Biochemist: How does the starting minibinder sit on its target, an S1 motif domain-containing protein from Mesangiospermae?

The target is: MPNLECRMYEPRFPEVDAAVMIQVKHIADMGAYVSLLEYNNVEGMILFSELSRRRIRSISSLIKVGRQEPAIVLRVDRDKGYIDLSKRRVSEEEARSCEDKYNKSKLVHSIMRHVAETLEIDLERIYQRIGWPLYRKYGHAFEAFKLIVADPDAILDVLTYEERETGPDGQEVKCAEVYG

The starting design is: EPRNKNGKTEAEQRINRAIVMFIIRVYFTTAARALQEAIKYGLGTREERVRVARKLVIIFKQALRTAENKKFRKQLREWIKEFRKYLEENELQ

The two are predicted to dock like this:
Amino acid sequence: MPNLECRMYEPRFPEVDAAVMIQVKHIADMGAYVSLLEYNNVEGMILFSELSRRRIRSISSLIKVGRQEPAIVLRVDRDKGYIDLSKRRVSEEEARSCEDKYNKSKLVHSIMRHVAETLEIDLERIYQRIGWPLYRKYGHAFEAFKLIVADPDAILDVLTYEERETGPDGQEVKCAEVYG
Amino acid sequence: EPRNKNGKTEAEQRINRAIVMFIIRVYFTTAARALQEAIKYGLGTREERVRVARKLVIIFKQALRTAENKKFRKQLREWIKEFRKYLEENELQ
Repeated sequence: MPNLECRMYEPRFPEVDAAVMIQVKHIADMGAYVSLLEYNNVEGMILFSELSRRRIRSISSLIKVGRQEPAIVLRVDRDKGYIDLSKRRVSEEEARSCEDKYNKSKLVHSIMRHVAETLEIDLERIYQRIGWPLYRKYGHAFEAFKLIVADPDAILDVLTYEERETGPDGQEVKCAEVYG
Repeated sequence: EPRNKNGKTEAEQRINRAIVMFIIRVYFTTAARALQEAIKYGLGTREERVRVARKLVIIFKQALRTAENKKFRKQLREWIKEFRKYLEENELQ
């Protein structure tokens, strides 16, 4: 079975001030521990003081286990892997932009996982070969998918060879070119 | 073909092309199935479904002009026929 776990973007950690999508995993005494959904569920933390600009009457009104939402990265300790985040600092515009980007990233991810599973290639390998180069060239891999629709040969000539399709037994299988 | 300008071998280029071609087929299948589900279960507004159907017919016709895989070409024709029928029934209402 191929390894189907991989972060969506090439950097292992987000940059300070980036908006990222998190999912709340559990609530502790000083804050909430979260998973960064775009970074293969790397753990982060939101201190209670960073949950809202408003007075907090109840933590449960502001944050629930399982809830997915945008947060801003405050600090990254790359040596220890600690990521501190803020819900309070997220503007409405940043939240919308983050959610829109995440929806595109999630679509790309689901396609990449399906391809990796079907071809029996590790998902990270698919991202290394195809996904992350497209993110670099076009800003987001979804933009490359839109260009494929309009001009498939331009994308394909940059990134691909004619190839036999790889089956479950590892044998390459001929993939007739969809676009040329 | 000669080795590419990015230092990749001919074998590596062939593998990458196969993967991208498979990605494209998955992407188109996902889009078509999403519209089929939206039509079947009434998801979104009629205007939204019509707009997506019109866009997909155009996109699938473009893909059909260059696609060489017989199975994928057949699938594209079937989707185009289905969504054109949907457009005929719903665009002018």

Structural biologist: Its first helix lays I19, V20, F22, I23, I24, V26, Y27 and F28 against a largely hydrophobic surface on the target's helices, while its N16 hydrogen-bonds to target R129. Every structure and outcome here is a computed prediction, not a laboratory measurement. Each mutant is made from, and compared with, the best design so far, the incumbent.

Biochemist: Suppose R17D, F22W and I23R enter the binder. What happens to binding?

Structural biologist: R17 grazes target L156, F22 touches target V115, T118 and L119, and I23 nestles among target M112, V115, I130 and F145. Predicted binding weakens, and no reliable pose emerges. Burying arginine's charge is a plausible cause, but the mutations aren't separated.

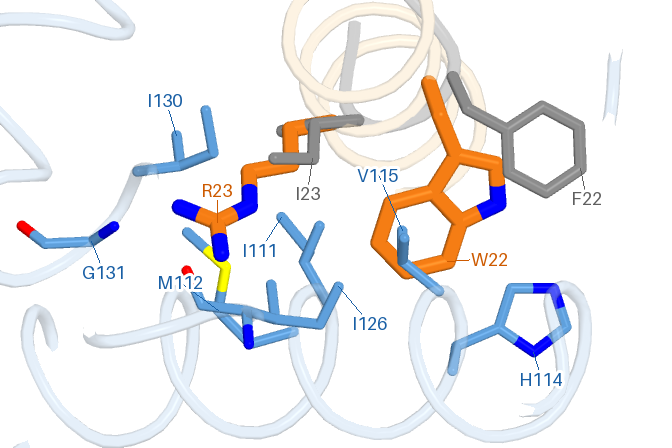
F22W and I23R overlaid on the earlier pose, with old side chains gray, new ones orange, and target residues including M112, V115 and I130 blue. Only one of the repeated predictions is pictured each time, with dashes for its possible hydrogen bonds; only those that persist from model to model count as bonds in the text.

Biochemist: Does binding rise after A63L?

Structural biologist: A63, in helix 2, has no stable target contact. Predicted binding stays flat. The pose shifts and binder Y27 meets target F142, but the leucine finds no partner, which may explain the tie.

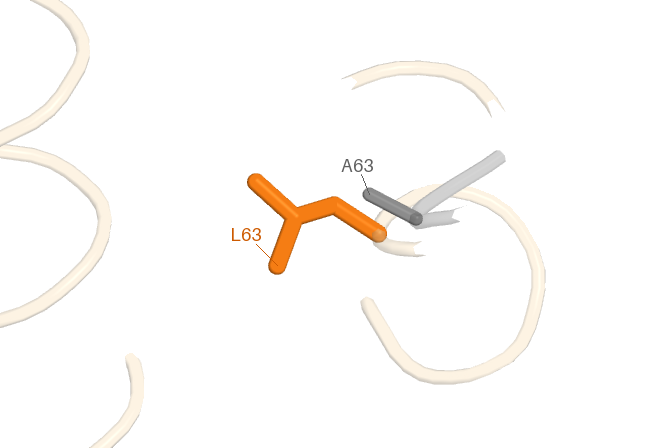
A63L, with the old binder overlaid on the new pose and no target residue nearby.

Biochemist: Should E68V bind worse than the incumbent?

Structural biologist: E68 is a loop residue with no lasting hold on the target. The mutant is expected to bind about the same, though its pose is uncertain, so contacts can't explain that.

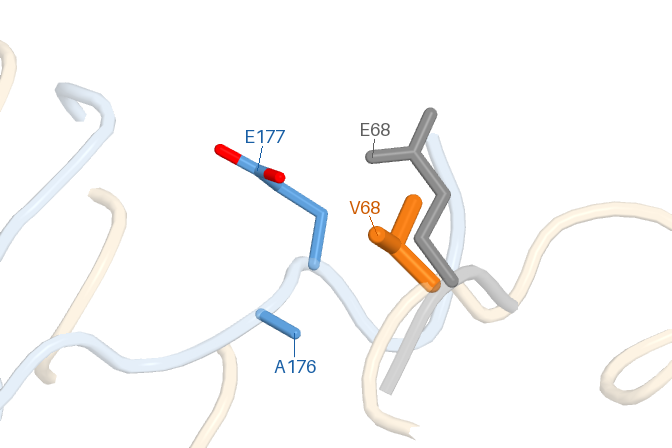
E68V overlaid on the earlier pose, with target A176 and E177.

Biochemist: Your verdict on I19Y, E68M and F72V: tighter, looser or the same?

Structural biologist: I19 rests on target I126 and I130, while E68 and helix 3's F72 lack steady target partners. Looser, by prediction, with no dependable pose. Tyrosine may be too bulky there, although losing F72 could also disturb the binder's fold.

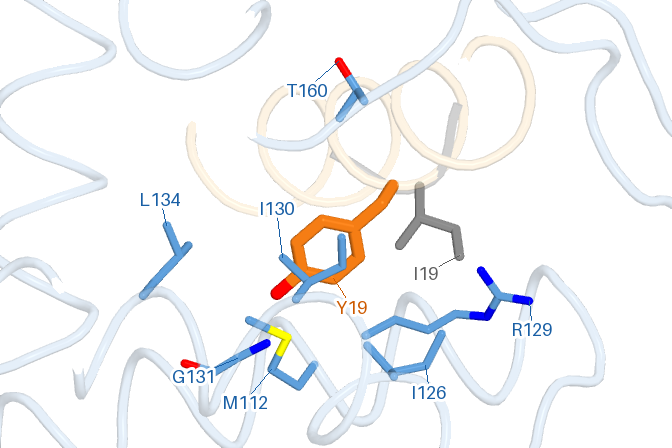
I19Y overlaid on the earlier pose, near target I126, R129 and I130.

Biochemist: What if we introduce R14L, M21I and F28Y?

Structural biologist: Of these helix 1 residues, only F28 consistently touches the target, at V149. Modelled binding weakens, and the placement is unclear. A hydroxyl may suit that nonpolar spot poorly, but any of the three could be responsible.

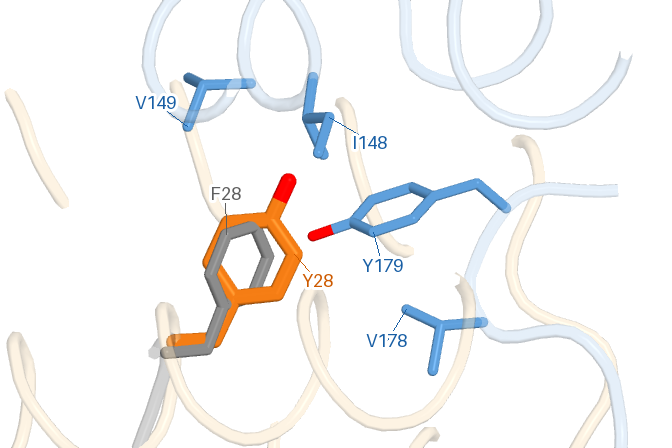
F28Y overlaid on the earlier pose, near target I148 and V149.

Biochemist: Do E12R, Q13M and R25V raise binding?

Structural biologist: In helix 1, E12, Q13 and R25 brush target R129, T160 and V178, respectively. Predicted binding stays level. In a shifted pose, R12 meets target E177 and M13 meets target Y161, but binder N16 loses its hydrogen bond. Gains and losses may cancel. The start remains the incumbent.

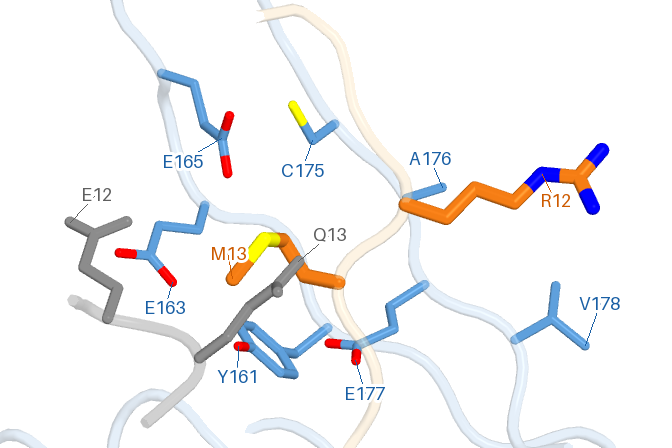
E12R and Q13M near target Y161 and E177, with the old binder overlaid on the new pose.

Biochemist: Would F22D bind worse than the incumbent?

Structural biologist: F22 lies against target V115, T118 and L119. The mutant is predicted to bind better and becomes the incumbent. Aspartate keeps those neighbours as the pose shifts: binder I19 gains target L119 and I121, while binder I23 loses target V115 and I130. A charge is no obvious match here, so perhaps the smaller side chain lets the helix settle differently.

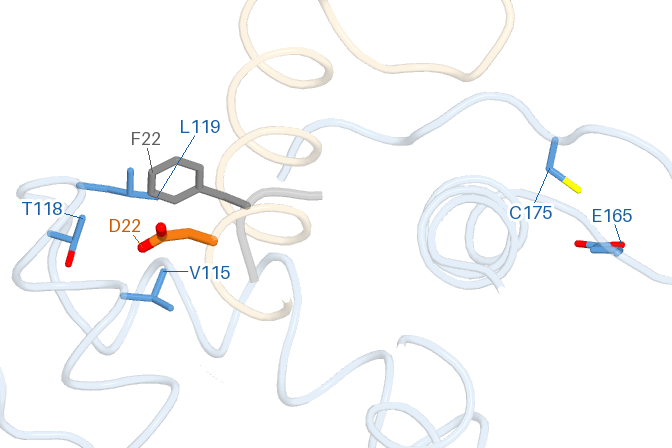
F22D beside target V115, T118 and L119.

Biochemist: Tighter, looser or the same for I59Q?

Structural biologist: I59, in helix 2, leans on target V149. Tighter, in the prediction, so it is carried forward. Glutamine only skims V149. A polar residue may suit this rim, but the contacts don't explain the gain.

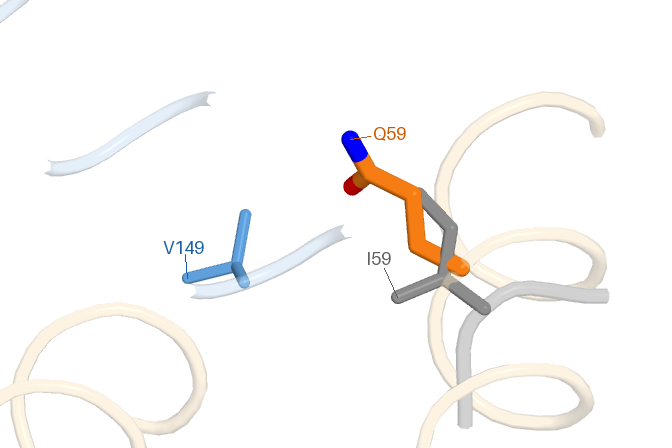
I59Q beside target V149.

Biochemist: Suppose we make F28L. What happens?

Structural biologist: F28 also rests on target V149. Computed binding improves, and the mutation stays. Leucine retains that contact, while binder N16, Q62 and T66 pack against target R129, A150 and P152, respectively, and binder Y27 leaves target F142. The smaller hydrophobe probably lets helix 2 approach.

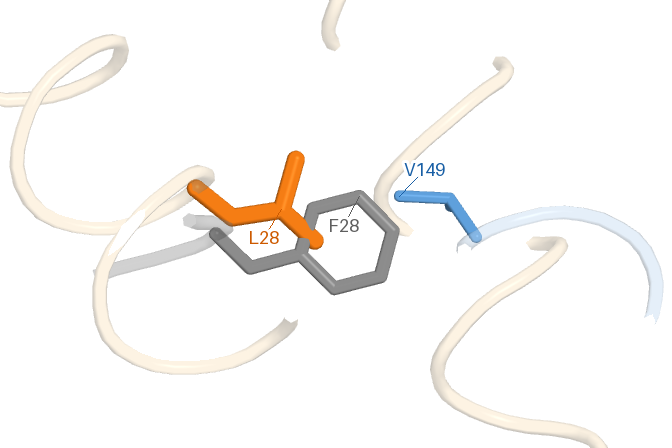
F28L beside target V149.

Biochemist: Does binding rise with G7S, R17Q and D22E?

Structural biologist: Loop residue G7 has no steady partner, R17 now forms a salt bridge with target D153 and touches target L156, and D22 contacts target V115 and T118. Predicted binding falls. The pose shifts, and although E22 hydrogen-bonds to T118, the salt bridge disappears and binder V20 loses target I130. Losing the charge pair may matter, but it isn't tested alone.

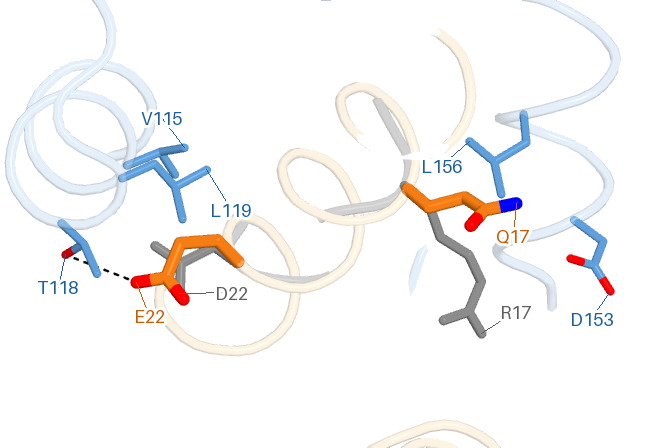
D22E and R17Q with target V115, T118, D153 and L156.

Biochemist: Should I15E bind worse than the incumbent?

Structural biologist: I15, in helix 1, lightly touches target I121 and R129. Yes, it is predicted to be far worse. The binder adopts a different pose, where glutamate has no stable target contact. The contacts don't reveal why it moves.

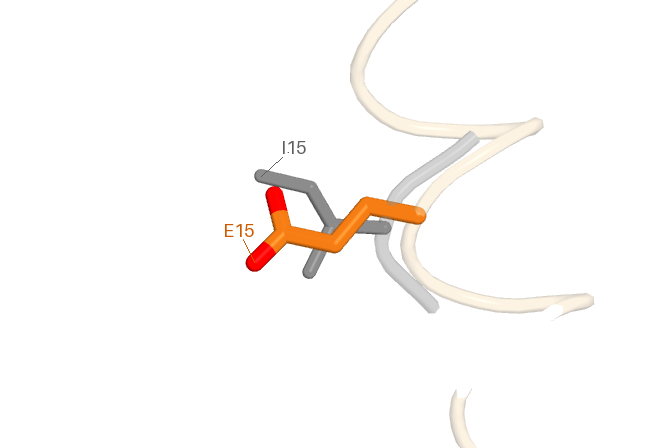
I15E, with the old binder overlaid on the new pose and no target residue nearby.

Biochemist: And your verdict on N16F?

Structural biologist: N16 lies against target R129 and hydrogen-bonds to it. Far looser, as modelled. Phenylalanine touches target R129 and L156 but cannot make that bond, and binder R17, V20 and D22 lose packing. The ring probably both removes a polar anchor and crowds its neighbours.

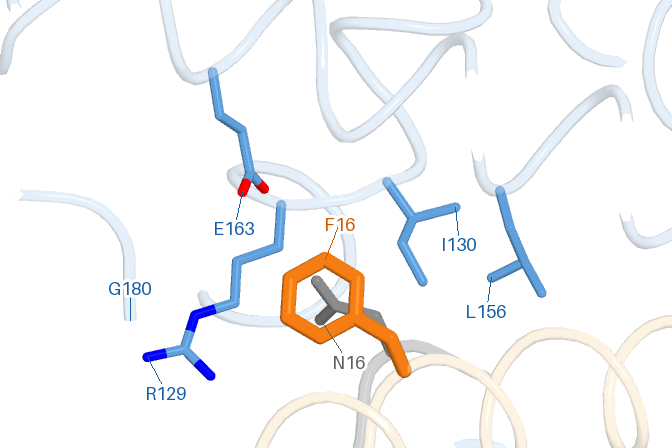
N16F among target R129, I130 and L156.

Biochemist: What would K8L, I15E and K55D do together?

Structural biologist: Loop residue K8 grazes target T160, I15 brushes target I121 and R129, and helix 2's K55 has no regular partner. Predicted binding improves, making this the incumbent. L8 packs against target Y161, E15 touches I121 and forms salt bridges with target R125 and R129, and D55 pairs with target K146. Since I15E alone does so poorly, its companions may hold a pose in which glutamate reaches the arginines, though neither can be credited individually.

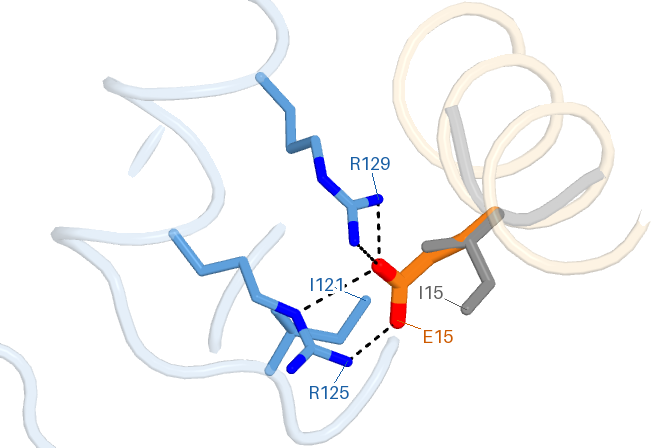
I15E with target I121, R125 and R129.

Biochemist: Does N6L increase binding?

Structural biologist: N6, in a loop, hydrogen-bonds to the backbone of target D157. Expected binding stays flat, so N6 remains. Leucine contacts target D157, Y179 and G180, apparently trading the bond for packing of similar worth.

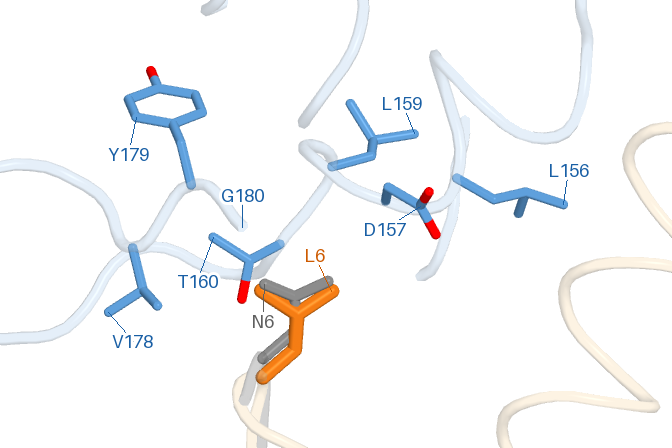
N6L near target D157, Y179 and G180.

Biochemist: Would L28F bind worse than the incumbent?

Structural biologist: L28 sits against target V149. Yes, the prediction is worse. Phenylalanine keeps that contact and binder N6 and Y27 gain others, but binder N16 loses target R129 and binder V20 loses target I130. This reversal supports the idea that bulk here affects how the whole helix sits.

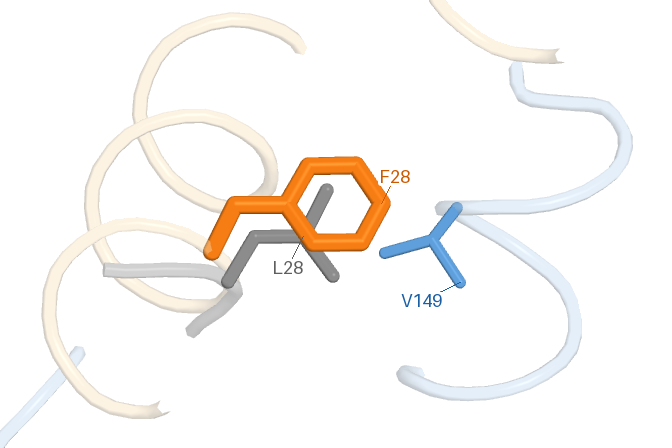
L28F beside target V149.

Biochemist: Which design is best overall?

Structural biologist: The one carrying K8L, I15E, F22D, F28L, K55D and I59Q. It is predicted to bind far better than the start, with a confidently modelled interface.

Its sequence is: EPRNKNGLTEAEQRENRAIVMDIIRVYLTTAARALQEAIKYGLGTREERVRVARDLVIQFKQALRTAENKKFRKQLREWIKEFRKYLEENELQ

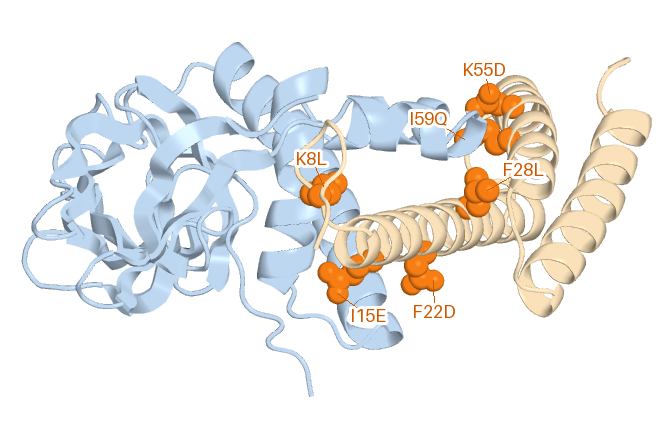
The final complex, with the target pale blue, the binder pale orange, and side chains differing from the start as orange spheres.

Biochemist: So what does this target want from a binder?

Structural biologist: The predictions favor a hydrophobic helix face: binder I19 and V20 around target I130, I23, V26 and Y27 around target I111, and I24 and L28 on target V149. They prefer leucine to phenylalanine at binder position 28, aspartate to phenylalanine at 22, and glutamine to isoleucine at 59.

Around that face, they favor matched polar partners: binder N16 with target R129, R17 with target D153, and, as a set with L8 on target Y161, binder E15 and D55 facing the target's basic residues.

They disfavor phenylalanine at binder position 16 and E15 without its companions. Arginine at 23, tyrosine at 19 or 28, and replacing R17 also look risky, though that evidence comes only from combined mutations.